Q: The target is the uncharacterized Synechocystis oxidoreductase sll0816: MTKSPNLTVAVIGTGFGQAVHIPALQYHQQTQAIAIYHRDLAKAQEVAKSNDLAYSYNNLEELLANPEVQAVTIASPPFLHYEMAKQAILAGKHVLLEKPMTLRVEETIELYHLARQREVQVIPDFEFRFVPAWQYVAELLGQGILGQLKLIKVDWLVGSRANPNRAWNWYAQREKGGGALGALASHTFDYLHWLFGPAQSLAANLSVAIAERPDPLDNNRLKPVTAEDTALISLTLANDVPCQINITSVAHGGRGHWLEIYGEKGSLVLGSDNLKDYVHGFRIFHHPVGQPMQELTVPTRLDFPKVFADGRLAPVVRVVDEWVQSINQKRTPTPSLRHGVYSQLLMDLTKQAHQEKHWVAVPDLDRLLAQ

The starting minibinder is: MRILEFKDPDTGEDVTITLSDDGYILKVTNSEDLEEIMGGQSDVDEAVVLMDKDGKKYTITITPNEKVKSIKEVK

A model of the two together, with the target as the first chain:
């Protein structure tokens, strides 16, 4: 089939954006990656040459003024998301925005209103919604196979930062958006919202287990870590269903990423211990009341149509597809900035609950967005 | 274009760094430390520690513009 692209996209960011966004856009039959942004023009030119892109920019205003650029993807560091997304929306460009949305919920709410005013489609990259095993669990829950839910548990227990000798950098610094909330919990808040609806209240305990790390640029002198590596978060979901979230990046030998769902008619457990490819390798275990536990096979109709060497690409191609369809159909994508506001809200409330040492209420999202 | 080969000191996985002719990092594999640096828009040099196949460790210094500045063995 001949590719017939009708959405021309500029990519902002040469890390994840180059590694994942550019190839995903080049693969999708209705998109074309045409430009790259980097603050250093020489770097942008090398990335454009390497990826056969028509344009390279070191000035965002000039990028947004190019009439061939219809949309942007934003994979810059989190502290740049708000301003870059705001400029793109005000210029009338559609946006694919990497998680976490912004640094504060107020910024995400502003972007939500601006996108509505300018009639542009903004999609957050909440990729777990597009992973086949996660989609199958969503279907099973929608069929009511567990009946009334009793308990939900998330374990995301990995050891990627368990070695105290990992380098000190921006990720160690809370003020720069480092830490487990932005990197991991941002996804968890979204998929729990998707599968179970909004939380009513939460409590939290955040900690920094490895309090110092060596700075290789300063003779490996130890520098303080201010960004949490561990987040224990309790939620009360719809119908007073309790949910426990346990996230750490410092668990050597950690179990991986697991969602456990217990209900009236049995349980579903979805999980992966694949530390190399966090997209592929999810397995599903169903334990109906009165029957043995069985591992379920994900239906092949849900499979990714292409296997990429980098496993991160396949779900992002699906995010791109939903974004493109939302633009063509002039509808809000799913997920949307509304879901981005929710994820950022819960991250902000988690910090508040930890600081205040008590449960905090989660405001109604529709009332919050109505002002 | 050239490829540098290392191993991640935590996981033991093969790490590759693809460089332009002028030394800009174009692609990395299997290194969370490098991915945290890529696209970060740092105002200062940053560094990572990787090891060769023999277990020798190197500090790799990266400019704010994502160019490899130096590769020095850790003493």
């Amino acid at each position: 089939m001949t590719k017939s692209p009708n959405l021309t996209v500029a990519v902002i960011g040469t890390g994840f954006g180059q590694a994942v966004h550019i190839p995903a856009l080049q693969y999708h039959q209705q998109t074309q990656a045409i430009a790259i942004y980097h603050r250093d023009l020489a770097k942008a030119q090398e990335v454009a040459k390497s990826n056969d892109l028509a344009y390279s920019y070191n000035n965002l205003e000039e990028l947004l003024a190019n009439p061939e650029v219809q949309a942007v993807t934003i994979a810059s560091p989190p502290f740049l998301h708000y301003e870059m997304a705001k400029q793109a929306i005000l210029a009338g460009k559609h946006v694919l925005l990497e998680k976490p949305m912004t640094l504060r919920v107020e910024e995400t709410i502003e972007l939500y209103h601006l996108a509505r005013q300018r009639e542009v489609q903004v999609i957050p990259d909440f990729e777990f919604r597009f992973v086949p095993a996660w989609q199958y669990v969503a279907e099973l829950l929608g069929q009511g196979i567990l009946g009334q839910l009793k308990l939900i548990k998330v374990d995301w227990l990995v050891g990627s930062r368990a070695n105290p000798n990992r380098a000190w950098n921006w990720y160690a610094q809370r003020e720069k958006g480092g830490g487990a909330l932005g990197a991991l919990a941002s996804h968890t808040f979204d998929y729990l919202h998707w599968l179970f609806g909004p939380a009513q209240s939460l409590a939290a305990n955040l900690s920094v287990a490895i309090a110092e790390r060596p700075d290789p640029l300063d003779n490996n002198r130890l520098k303080p870590v201010t960004a949490e590596d561990t987040a224990l978060i309790s939620l009360t979901l719809a119908n007073d269903v309790p949910c426990q979230i346990n996230i750490t990046s410092v668990a050597h030998g950690g179990r991986g990423h697991w969602l456990e769902i217990y209900g009236e008619k049995g349980s579903l457990v979805l999980g992966s211990d694949n530390l190399k490819d966090y997209v592929h390798g999810f397995r599903i275990f169903h334990h109906p009341v009165g029957q043995p536990m069985q591992e379920l096979t994900v239906p092949t109709r849900l499979d990714f149509p292409k296997v990429f060497a980098d496993g991160r690409l396949a779900p992002v191609v699906r995010v791109v597809d939903e974004w493109v369809q939302s633009i063509n159909q002039k509808r809000t994508p799913t997920p949307s900035l509304r879901h981005g506001v929710y994820s950022q809200l819960l991250m902000d409330l988690t910090k508040q609950a930890h600081q205040e040492k008590h449960w905090v209420a989660v405001p109604d999202l529709d009332r919050l967005l109505a002002q | 274009m050239r490829i540098l080969e290392f191993k991640d000191p935590d996981t033991g996985e093969d790490v590759t760094i693809t460089l332009s002719d002028d030394g800009y990092i174009l692609k990395v594999t299997n290194s969370e430390d490098l991915e945290e640096i890529m696209g970060g828009q740092s105002d200062v040099d940053e560094a990572v520690v990787l090891m060769d196949k023999d277990g020798k460790k190197y500090t790799i210094t990266i400019t704010p513009n994502e160019k490899v500045k130096s590769i020095k063995e850790v003493k």

A: All structures and binding outcomes here are predictions, with no experiments behind them.

Q: Binder Leu26 touches target Gln18 and Glu46, while binder Glu66 hydrogen-bonds to target Thr14 and His38 and salt-bridges Lys43. What's the verdict on L26R+E66K?

A: Unfavourable, with weaker predicted binding and no reliable pose. Lysine at 66 may repel target Lys43, though either substitution could be responsible.

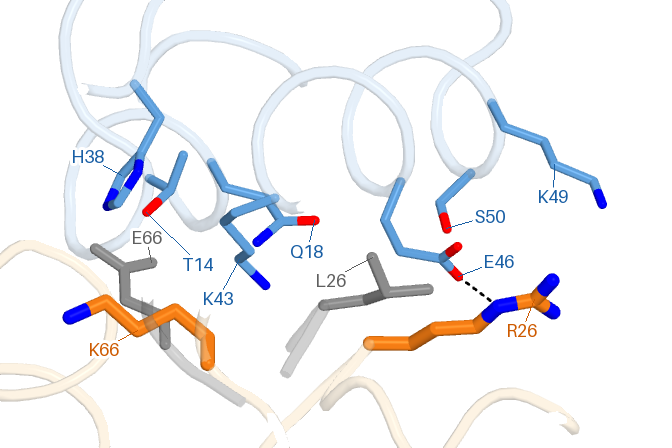
L26R+E66K near target Gln18, Lys43 and Glu46, with old side chains gray, new ones orange and target residues blue. Each close-up shows one of several predicted models, with close polar atoms joined by dashes; only those that persist from model to model count as bonds in the text.

Q: Binder Glu32 and Glu36 pair with target Arg166, and Glu36 also with Arg161. Does E32D+E36D bind less or more avidly?

A: More avidly, by prediction, so it becomes the incumbent. Binder Asp36 keeps those salt bridges and packs against target Trp170, while binder Asp32 only grazes the arginines. Shorter acids may seat this helix better.

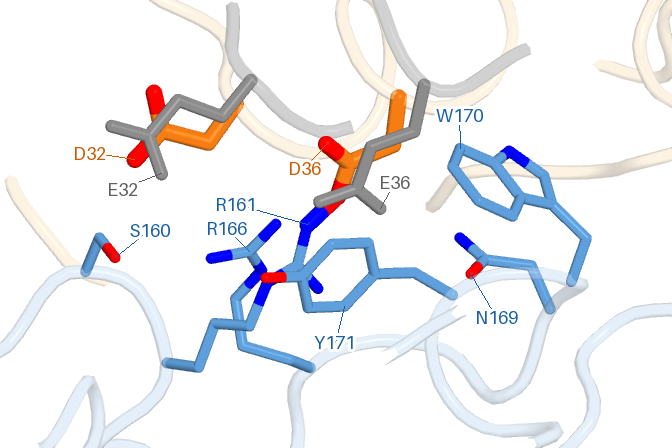
E32D+E36D beside target Arg161, Arg166 and Trp170.

Q: Binder Leu26 now skims target Gln18, and binder Gln41 rests on target Pro77 and Trp170. Would L26H+Q41F be a step backward?

A: Yes, modelled binding worsens. Binder His26 stays peripheral, while Phe41 reaches in among target Ile12, Tyr37, Leu80 and Met84. Accommodating the ring may shift the binder unfavourably despite the added contacts.

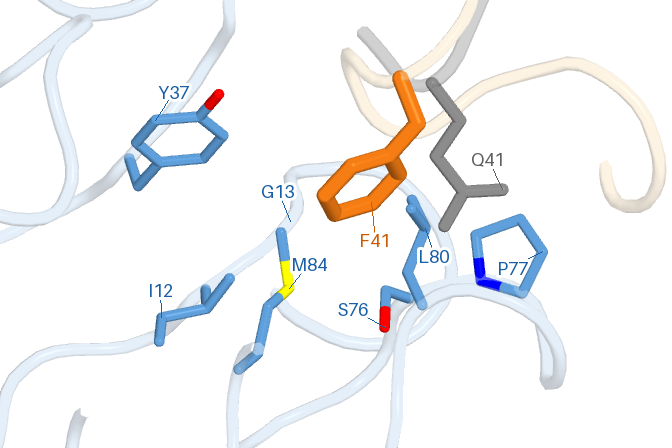
Q41F among target Ile12, Tyr37, Leu80 and Met84, with the old binder overlaid on the new pose.

Q: Binder Asp43 pairs with target Arg39, which binder Pro64 brushes, and binder Ala47 lies against target Pro216 and Leu217. Could D43Y+A47R+P64R boost avidity?

A: No, predicted binding falls sharply, and no dependable pose emerges. Plausibly the variant loses a salt bridge, crowds a nonpolar patch and brings like charge near target Arg39.

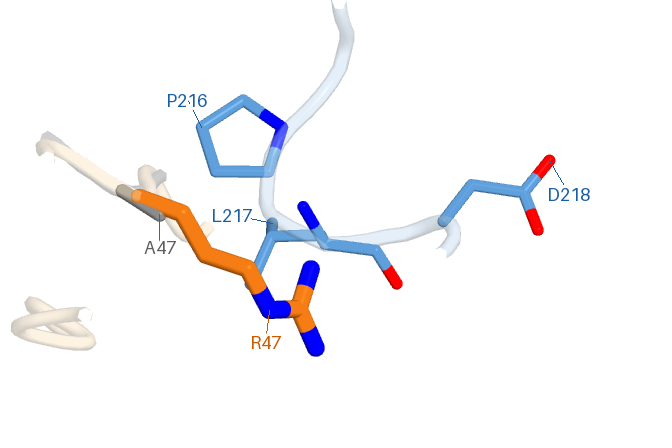
A47R near target Pro216, Leu217 and Asp218, with the variant overlaid on the earlier pose.

Q: Binder Tyr24 covers target Ala42, Lys43 and Glu46, and binder Asp33 salt-bridges target Arg166. What verdict would you give Y24A+D33T?

A: Unfavourable; computed binding goes far down, leaving the placement uncertain. Removing aromatic packing and a charge pair together probably loosens separate anchors.

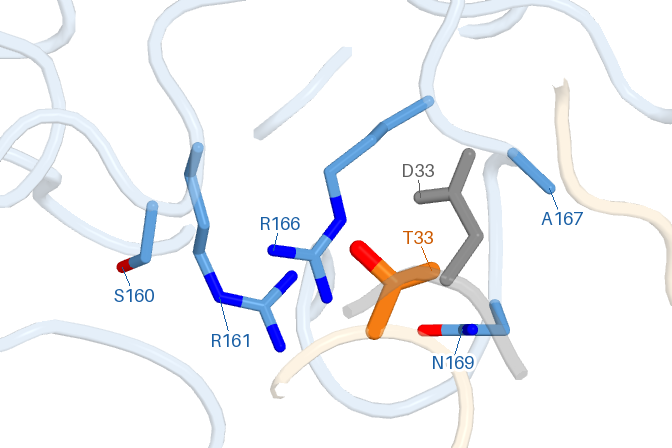
D33T near target Arg161, Arg166 and Ala167.

Q: Binder Arg2 has no steady partner, and binder Asp10 hydrogen-bonds to target Asn163. Is R2K+D10N a gain-of-affinity change?

A: Yes, predicted affinity improves, and both substitutions carry forward. Binder Asn10 keeps that bond and adds packing against target Arg166. Binder Lys2 makes no lasting contact, so the loop's new amide seems the likelier contributor, though it isn't tested alone.

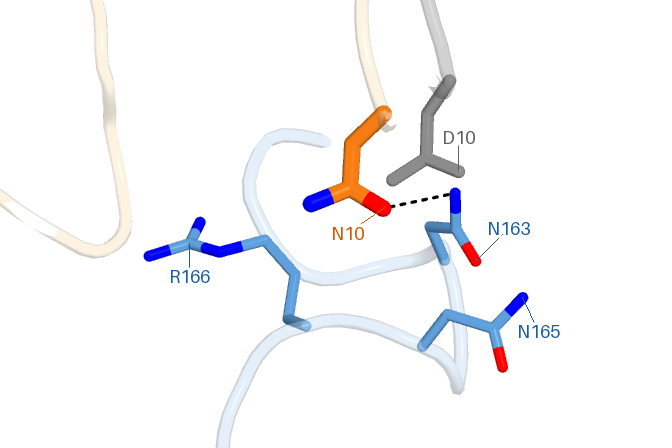
D10N beside target Asn163, Asn165 and Arg166.

Q: Binder Asp33 holds target Arg166 and Ala167, binder Pro64 grazes target His38, and binder Glu66 pairs with target Lys43. What's the verdict on D33S+P64V+E66Q?

A: Unfavourable, with weaker binding expected. Binder Val64 gains contact with target Arg39, but binder Ser33 hardly reaches its neighbours, and Gln66 offers target Lys43 only a hydrogen bond. The lost salt bridges probably outweigh the gain.

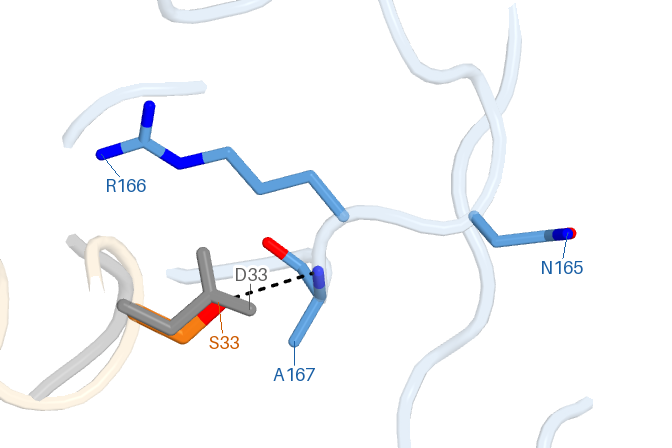
D33S beside target Asn165, Arg166 and Ala167.

Q: Binder Asp36 bridges target Arg161 and Arg166, and binder Gln41 meets target Arg39, Pro77 and Leu80. Does D36Y+Q41N bind less or more avidly than the incumbent?

A: Far less avidly, as modelled. Binder Tyr36 packs against target Trp170 and Tyr171, and binder Asn41 loses the backbone hydrogen bond to target Arg39. Aromatic packing seems a poor replacement for an acid between arginines.

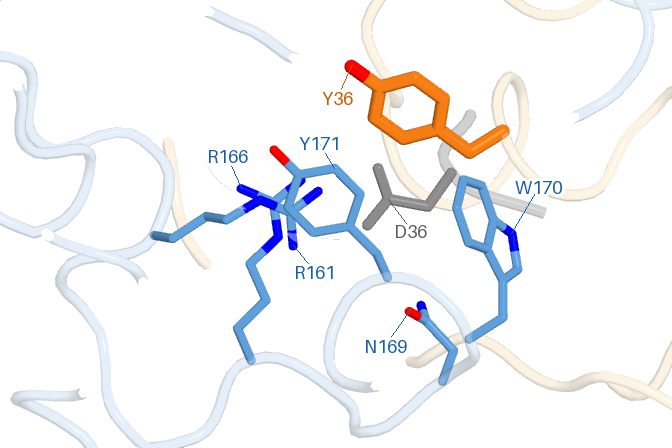
D36Y among target Arg161, Arg166, Trp170 and Tyr171.

Q: Binder Glu13 and Asp33 pair with target Lys276 and Arg166 respectively, and binder Glu46 brushes target Leu217. Would E13L+D33G+E46L be a step backward?

A: Yes, predicted binding worsens greatly, with no trustworthy pose. Stripping these acids likely costs charge pairing, and glycine may also destabilize the helix.

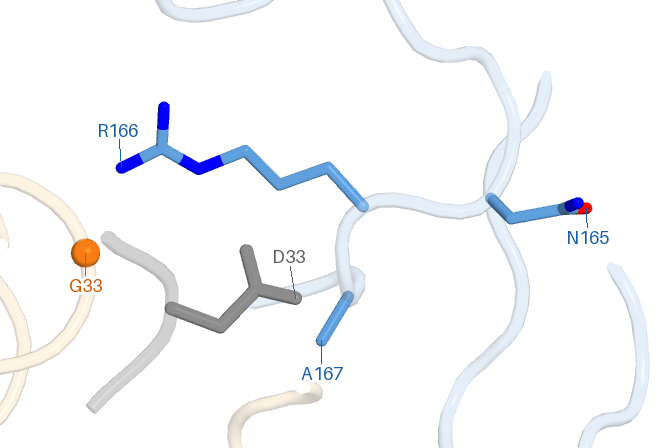
D33G near target Asn165, Arg166 and Ala167.

Q: Binder Thr63 lacks a stable contact, while Glu66 still pairs with target Lys43. Could T63A+E66D boost avidity?

A: Yes, it is predicted to, making this the incumbent. Binder Ala63 stays unengaged and Asp66 keeps the salt bridge, so the local contacts don't explain the gain. Elsewhere, binder Glu46 reaches target Asn169 and Trp170, suggesting some repositioning.

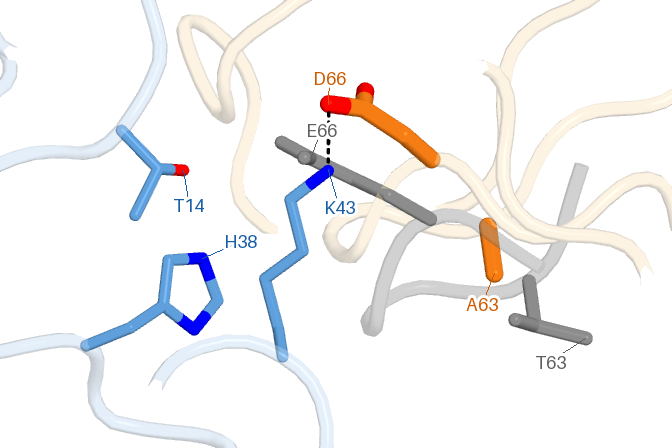
T63A+E66D with target Thr14, His38 and Lys43.

Q: Binder Gly39 skims target Thr14 and Gly15, binder Gln41 leans on target Trp170, and binder Val48 grazes target Pro216. What verdict would you give G39E+Q41A+V48A?

A: Favourable; computed binding goes up, and all three are kept. Binder Glu39 now lies against target Trp170, binder Ala41 fits against target Pro77 and Phe79, and binder Ala48 remains marginal. Shrinking position 41 may make room for the glutamate's methylenes beside the indole ring.

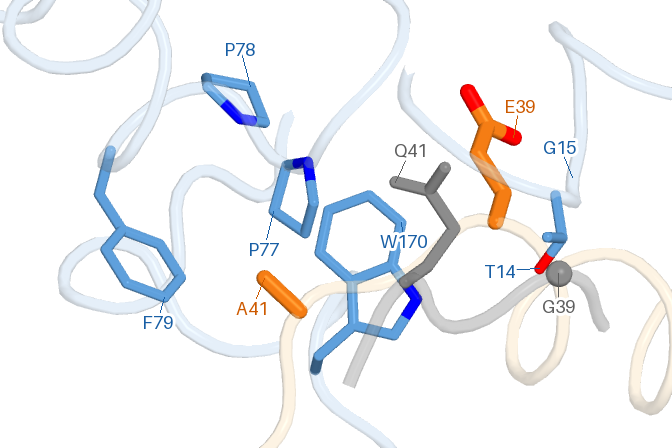
G39E+Q41A near target Pro77, Phe79 and Trp170.

Q: Binder Leu26 brushes target Gln18, binder Glu35 has no steady partner, and binder Met38 skims target Gly15 and Lys43. Is L26N+E35K+M38L a gain-of-affinity change?

A: No, predicted affinity is about unchanged, and the incumbent stays. Binder Asn26 and Leu38 hardly touch the target. Binder Lys35 sits near the like-charged target Arg312, perhaps offset by that arginine's new salt bridge to binder Glu39.

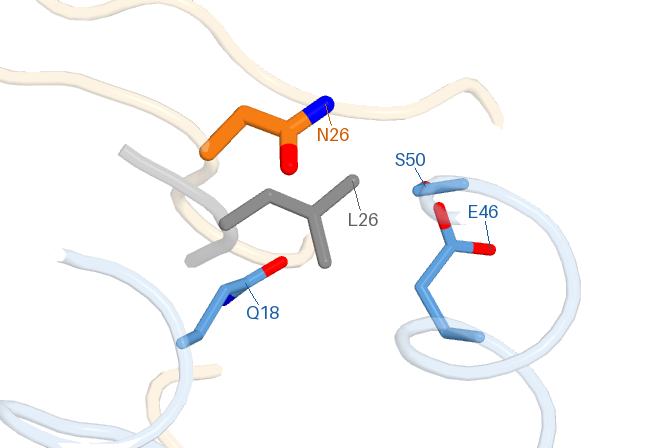
L26N near target Gln18, Glu46 and Ser50.

Q: Binder Glu39 rests on target Trp170, and binder Ala47 on target Pro216 and Leu217. What's the verdict on E39V+A47I?

A: Unfavourable, with weaker modelled binding. Both positions keep their partners, and binder Val39 adds target Pro77, but binder Asp33 loses its hold on target Ala167. The branched side chains may nudge the helix out of place.

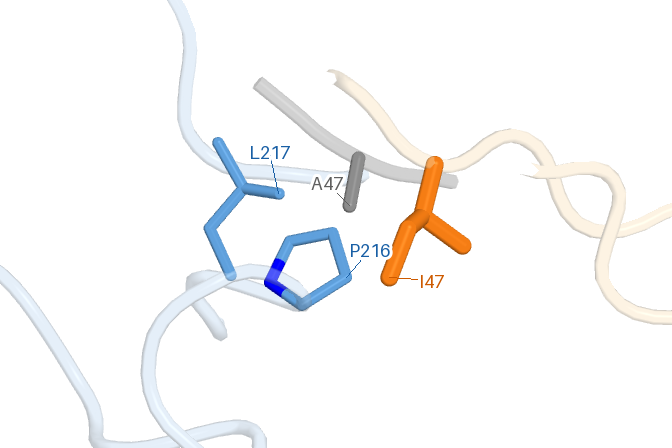
A47I against target Pro216 and Leu217.

Q: Which design comes out best?

A: The one carrying R2K+D10N+E32D+E36D+G39E+Q41A+V48A+T63A+E66D, confidently modelled and predicted to bind far better than the start: MKILEFKDPNTGEDVTITLSDDGYILKVTNSDDLEDIMEGASDVDEAAVLMDKDGKKYTITIAPNDKVKSIKEVK

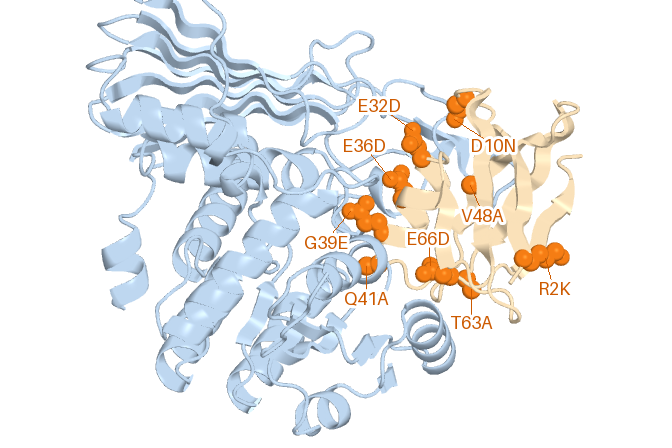
The final complex, target pale blue and binder pale orange, with substituted side chains as orange spheres.

Q: What does this target want from a binder?

A: The predictions favour short acids facing its basic residues: binder Asp32, Asp33 and Asp36 around target Arg166 and Arg161, binder Asp43 at target Arg39, and binder Asp66 at target Lys43. Binder Asn10 and Asn65 supply amides beside target Asn163 and Asp40 respectively.

For packing, they favour binder Tyr24 over target Ala42 and Lys43, binder Glu39 and Glu46 against target Trp170, and small side chains on the nonpolar patches: binder Ala41 at target Pro77 and Phe79, and binder Ala47, helped by Val49, at the target's Pro216–Leu217 loop.

They disfavour removing the acids at binder positions 33, 36, 43 and 66, trimming 24 to alanine, or placing bulky residues at 41 and 47. Every round combines substitutions, so these individual preferences remain inferences.